# Side-chain replacements in a minibinder for a bacterial MmcQ/YjbR protein

The target is a bacterial MmcQ/YjbR family DNA-binding protein.

Target sequence: MNIEEFRAYCLSFKGVYEKMPFSGVADKYSRDVLCFYVADKWFCFVNIEVFDFCCLKCQPEESGELQAGYIGIKPGWHMNKKYWISIYFNQDVPDIMIKELVGKSYEIVVRSLSKKEREKLTSDDD

Starting minibinder: GKKFTLEHAKAIAKFLFKEFGLKPSSKVTVDLDRVILRIEQKHPDDPDDAIVLVLFANPEGGGYLLYQDEEDNISLYEITIDDELNVSKRRIQ

In silico complex, binder last:
Amino acid sequence: MNIEEFRAYCLSFKGVYEKMPFSGVADKYSRDVLCFYVADKWFCFVNIEVFDFCCLKCQPEESGELQAGYIGIKPGWHMNKKYWISIYFNQDVPDIMIKELVGKSYEIVVRSLSKKEREKLTSDDD
Amino acid sequence: GKKFTLEHAKAIAKFLFKEFGLKPSSKVTVDLDRVILRIEQKHPDDPDDAIVLVLFANPEGGGYLLYQDEEDNISLYEITIDDELNVSKRRIQ
Repeated sequence: MNIEEFRAYCLSFKGVYEKMPFSGVADKYSRDVLCFYVADKWFCFVNIEVFDFCCLKCQPEESGELQAGYIGIKPGWHMNKKYWISIYFNQDVPDIMIKELVGKSYEIVVRSLSKKEREKLTSDDD
Repeated sequence: GKKFTLEHAKAIAKFLFKEFGLKPSSKVTVDLDRVILRIEQKHPDDPDDAIVLVLFANPEGGGYLLYQDEEDNISLYEITIDDELNVSKRRIQ
């Protein structure tokens, strides 16, 4: 899976948009971080230049099992380790599993939204 | 223009401790080469949970702060620092 395919997949979910909030910072790596959002909350980010790993939300009870089961799954880069994991591309995690974990991250964020916020997603006309 | 310095990092860290009510035991990490300031306050009852602050500084000395609370609510702030090391924040997300 390449960056274009990954980006398209993340954007395929309802109400998703992308931003590069760190494009003005001094750190070269951080400038190329692309964040995917739903309802002003991010559920995934990736470096579009390096394309080394994506960072996703994960249920705390699953995070430890995933990290123990896969070399390519590590604690979230810079993030709270309880809720975030990093998933390395082109290692021992199959692309279909990466996509499933992206979808789970999106659902975690959507479930955290208020009823009004969720209703906006289903009725929005972008 | 100013370069991000240890004095900037100290002033910003002091400001962040006050603004976010952080405990003195919180872990502070400064990387002057990557221009990153990180503060982590671990939850007393859950070692895997933490309040996390990450400043991605700009060449002018301020930058963008990622704030992550214990309930995983994420906020972004613009951090500004002047020539007298006065620090302010403005929420942008």

All structures and outcomes here are computed rather than measured, so real binding may differ.

## Step 1: F56I

What happens when binder F56, in strand 3, trades its ring for a branched chain?

Result: F56I is predicted to be tolerated, and the starting design remains the running best. Isoleucine loses touch with target H78 but still meets F22, V25 and S30, suggesting that a smaller hydrophobic group covers this patch adequately.

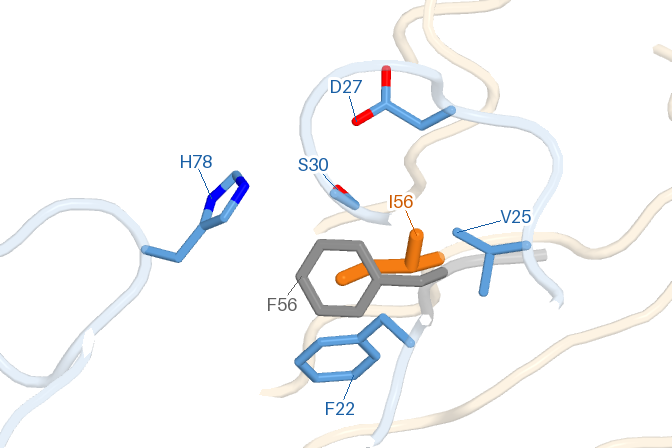
F56I, with the old side chain gray, the new one orange and target F22, V25, D27, S30 and H78 blue. Only one of the repeated predictions is pictured each time, with dashes for its possible hydrogen bonds; a bond that most other predictions lack is treated as absent in the text.

## Step 2: Y64I

How does isoleucine compare with tyrosine in the binder's strand 4?

Result: Y64I is predicted to stabilize the complex and is carried forward. Both residues rest against target F22 and V25, whose nonpolar surfaces may prefer a compact hydrocarbon. Elsewhere, binder R38 gains a hydrogen bond to the backbone of target H78.

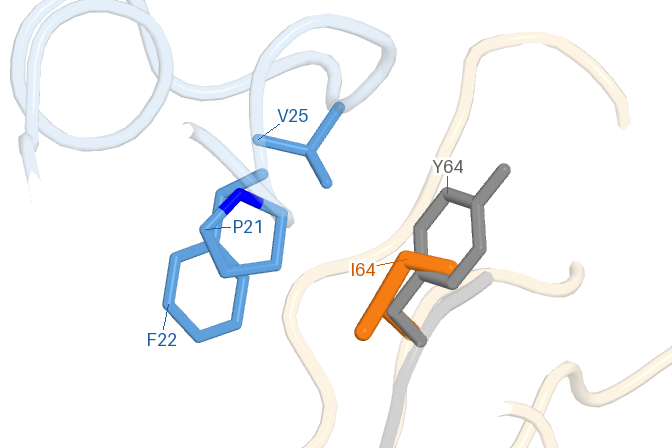
Y64I beside target P21, F22 and V25.

## Step 3: V52H

What does a larger, polar side chain do at binder position 52, in strand 3?

Result: V52H is about as likely to bind, by the model, and is not kept. Valine only grazes target H78 and N80, whereas histidine lies against M79 and N80. Binder R38 loses its new hydrogen bond, possibly offsetting the added contact.

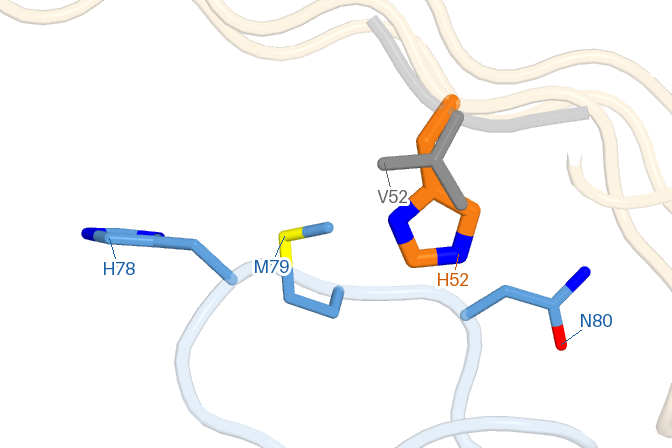
V52H with target H78, M79 and N80.

## Step 4: D48N/D49N

What if neighboring aspartates in a binder loop become neutral amides?

Result: D48N/D49N is predicted to be advantageous and joins the running best. Position 48 keeps its backbone hydrogen bond with target K82. Position 49 gives up its salt bridge to K82 but still touches it and hydrogen-bonds to target N80.

Binder D69 and E70 also gain backbone hydrogen bonds to target N80 and Y83, respectively. Less crowding of negative charge may help this acidic region settle, though this step cannot separate the replacements.

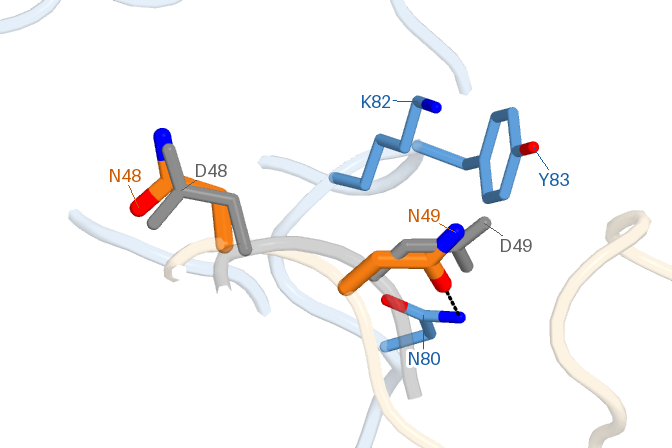
D48N/D49N near target N80, K82 and Y83.

## Step 5: R38L

How does leucine fare in place of arginine in the binder's strand 2?

Result: R38L is predicted to destabilize the complex, so arginine stays. Arginine brushes target H78, while leucine finds no lasting partner, and added contact between binder D46 and target K82 does not compensate. This edge of the interface may favor a polar side chain.

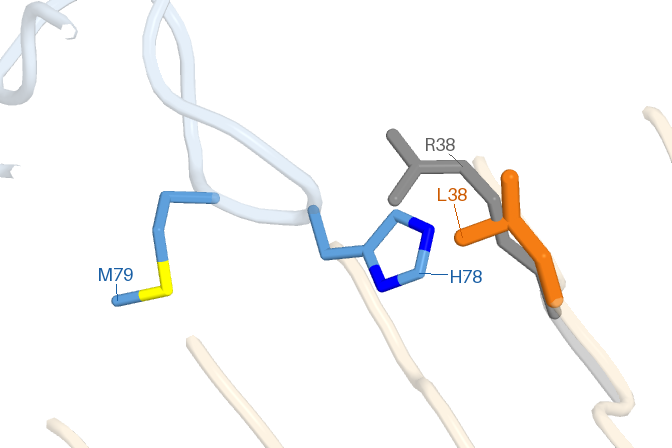
R38L with target H78 and M79.

## Step 6: K2S

Does swapping lysine for serine near the binder's N-terminus matter?

Result: With K2S, the design is more likely to bind, by the model, and becomes the running best. Lysine has no consistent target contact from this loop, and serine only skims target A26. The contacts do not explain the gain.

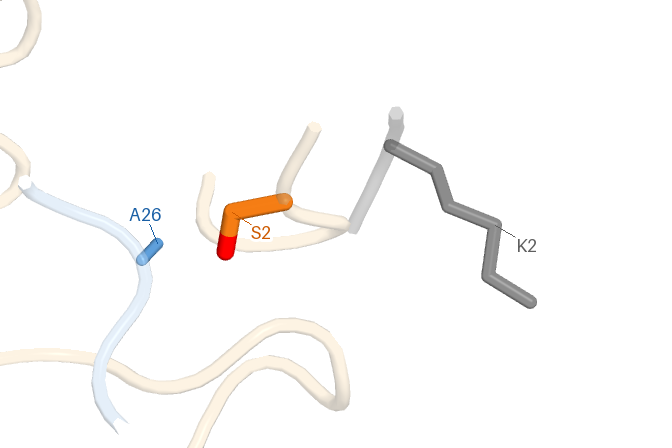
K2S and target A26.

## Step 7: N48D

What happens when binder loop position 48 returns to aspartate?

Result: N48D is predicted to be tolerated, and asparagine stays. Either residue sits against target K82 and makes the same backbone-to-backbone hydrogen bond, which needs no particular side chain. This hints that D49N was the useful part of step 4.

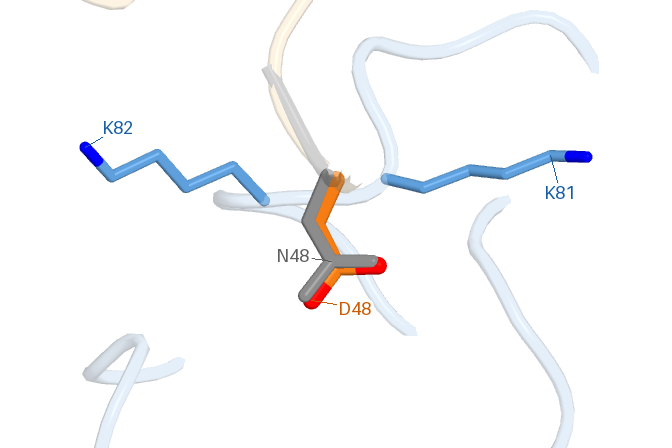
N48D beside target K81 and K82.

## Step 8: R34E/N48L

What comes of reversing a charge in one binder loop and placing leucine in another?

Result: R34E/N48L leaves predicted stability about the same and is not adopted. The salt bridge from R34 to target D27 disappears, with glutamate only glancing off target D27 and H78. Leucine preserves the contacts with target K82. The bridge appears dispensable, unless the replacements offset each other.

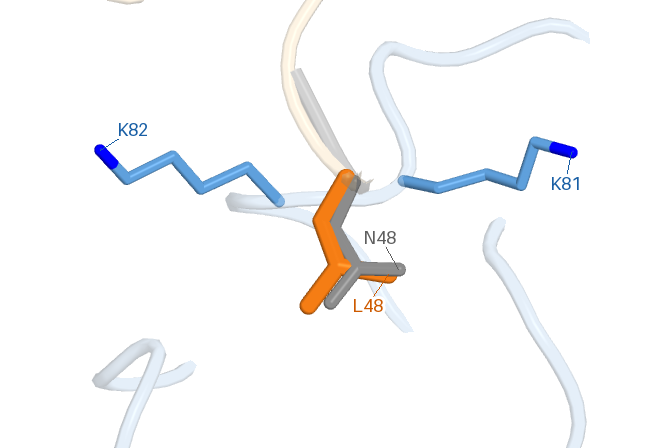
N48L beside target K81 and K82.

## Step 9: N48W/N49H

How does the binder loop respond to rings at positions 48 and 49?

Result: N48W/N49H is predicted to be damaging, and both asparagines stay. Tryptophan leans on target K81 and K82, and histidine on K82, but their predecessors' hydrogen bonds to K82 and N80 are gone. Binder D69 and E70 lose their backbone bonds too, and V52 parts from target N80. The rings may disturb the loop's fit, though neither can be blamed alone.

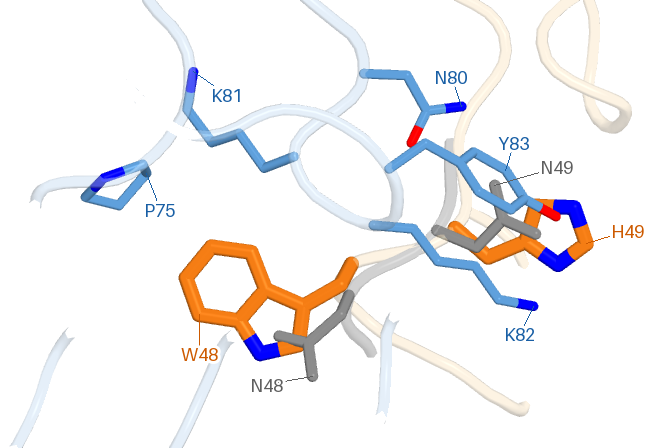
N48W/N49H with target P75, N80, K81, K82 and Y83.

## Step 10: I74V

What does trimming a carbon from binder I74, in strand 5, do?

Result: By the model, I74V is no more or less likely to bind, so isoleucine remains. Contact shifts from target W84 to W42. Either tryptophan offers a broad nonpolar face, which may make the exchange an even one.

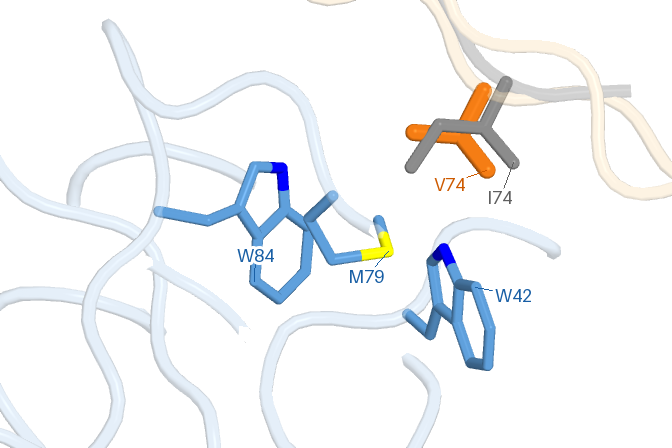
I74V with target W42, M79 and W84.

## Step 11: S2K/N48D

What if binder loop positions 2 and 48 both revert to their starting residues?

Result: S2K/N48D is less likely to bind, by the model, and is dropped. Position 48 holds its contacts with target K82, while position 2 loses its faint touch on target A26. Since N48D alone is neutral, lysine is the likelier cause, in agreement with step 6.

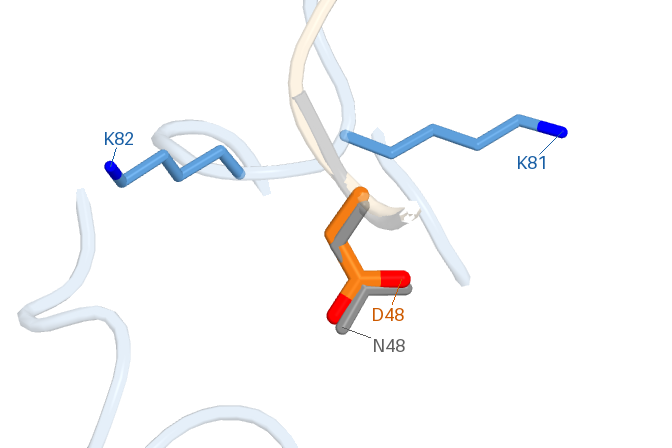
N48D with target K81 and K82.

## Step 12: R38E

How does a negative charge fare at binder position 38?

Result: R38E is predicted to be tolerated, leaving the running best unchanged. Glutamate hydrogen-bonds to target H78, which arginine merely brushes. The bond brings no clear benefit, perhaps because water satisfies these groups just as well.

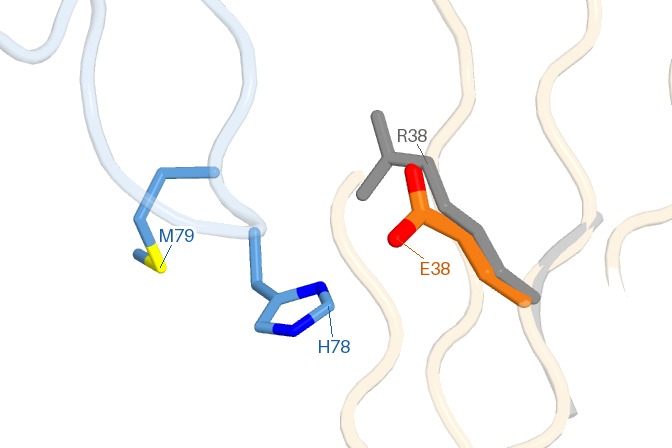
R38E near target H78 and M79.

## Step 13: R38K

And what about lysine at the same position?

Result: R38K is predicted to be neutral and is not kept. Like arginine, lysine makes only marginal contact with target H78. With either charge accepted and leucine disfavored, polarity seems to count for more here than the sign of the charge.

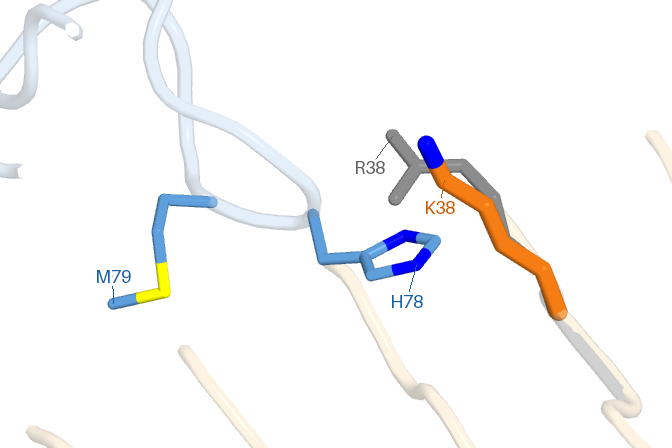
R38K near target H78 and M79.

## Step 14: D72E

What follows from lengthening the acidic side chain in the binder's strand 5?

Result: D72E is predicted neither to stabilize nor to destabilize the complex, so aspartate stays. Glutamate keeps the salt bridge to target K57 and the contact with Y83, but loses the hydrogen bond to W84. The charge pairing may be the more important interaction.

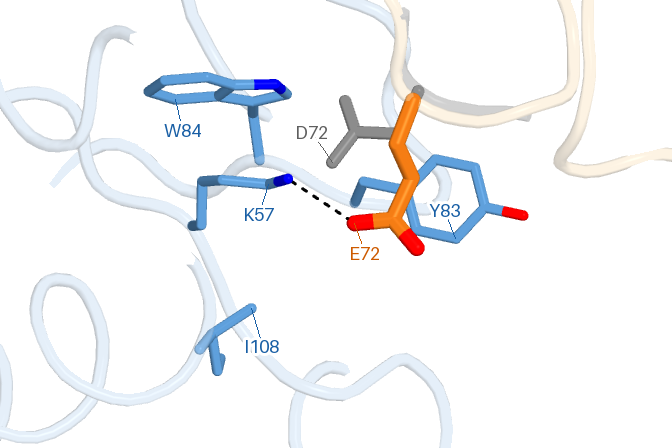
D72E with target K57, Y83, W84 and I108.

## Step 15: N48T/L66M

How do threonine in the binder loop and methionine in strand 4 fare together?

Result: N48T/L66M is predicted to be tolerated but is not carried forward. Threonine retains the backbone bond to target K82 while no longer nestling against it. Flexible methionine keeps leucine's contact with target W42 and also reaches M79. The effects may be small or may cancel.

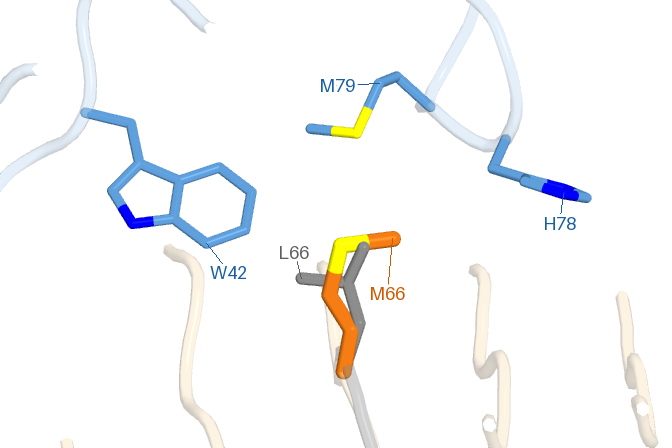
L66M with target W42, H78 and M79.

## Step 16: P47W/D72V

What happens when a binder loop proline becomes tryptophan and D72 becomes valine?

Result: P47W/D72V is predicted to destabilize the complex and is set aside. Tryptophan loses proline's light contact with target K81. Valine still meets target Y83 but cannot form the salt bridge to K57 or the hydrogen bond to W84. As in step 9, binder V52, D69 and E70 lose their links to target N80 and Y83. Removing the acid is a plausible cause, but so is replacing a rigid proline.

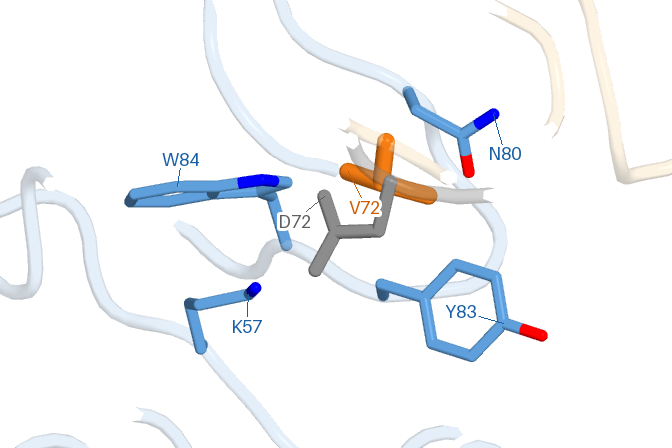
D72V with target K57, N80, Y83 and W84.

## Step 17: E70T

What does threonine do in place of glutamate at binder loop position 70?

Result: E70T is about equally likely to bind, by the model, and glutamate remains. The hydrogen bond to target Y83 survives, as might be expected of a backbone interaction. Binder N48 and V52 lose their snug fit against target K82 and N80, respectively, at no evident cost.

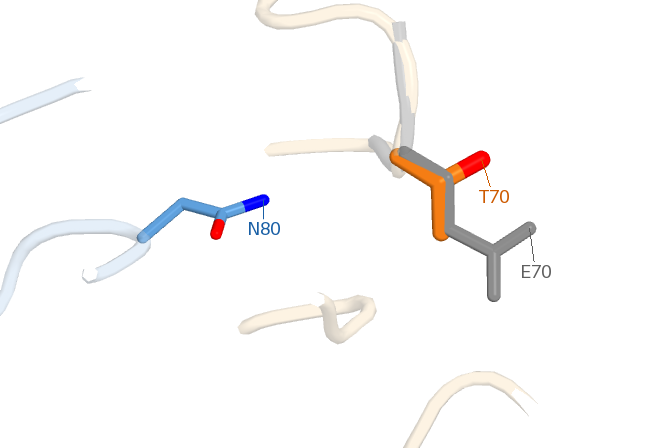
E70T and target N80.

## The overall best: K2S/D48N/D49N/Y64I

The running best from step 6 finishes on top and is far more likely to bind than the start, by the model.

Final sequence: GSKFTLEHAKAIAKFLFKEFGLKPSSKVTVDLDRVILRIEQKHPDDPNNAIVLVLFANPEGGGILLYQDEEDNISLYEITIDDELNVSKRRIQ

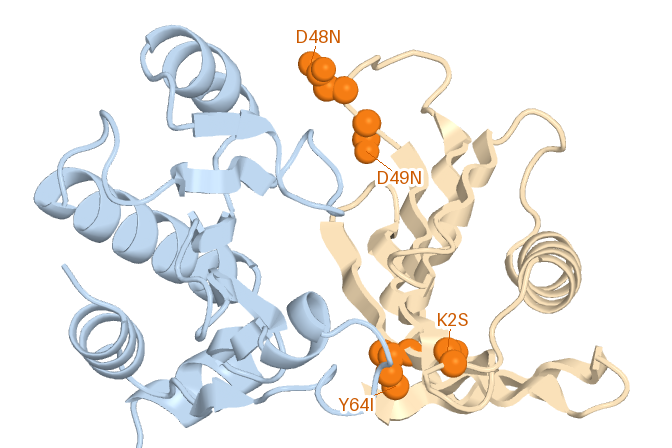
The final complex, with the target pale blue, the binder pale orange and side chains that differ from the start as orange spheres.

## What this target wants from a binder

The predictions favor hydrophobic side chains on the binder's strands: positions 56 and 64 against target F22 and V25, and positions 66, 74 and 76 around target W42 and W84. Isoleucine is preferred to tyrosine at 64, while 56, 66 and 74 accept the modest nonpolar changes tried.

They also favor hydrogen bonds along the target loop from H78 to Y83, supplied by binder positions 48 to 50 and 68 to 70, often through the backbone. Asparagine appears to suit 49, while 48 accepts asparagine, aspartate, leucine or threonine. At binder position 72, either acid pairs with target K57. On the fringes, the model prefers serine to lysine at binder position 2 and accepts either charge at 38.

The changes to avoid, by these predictions, are R38L, a return to lysine at 2, and the pairs N48W/N49H and P47W/D72V, both of which cost hydrogen bonds around target N80 and Y83.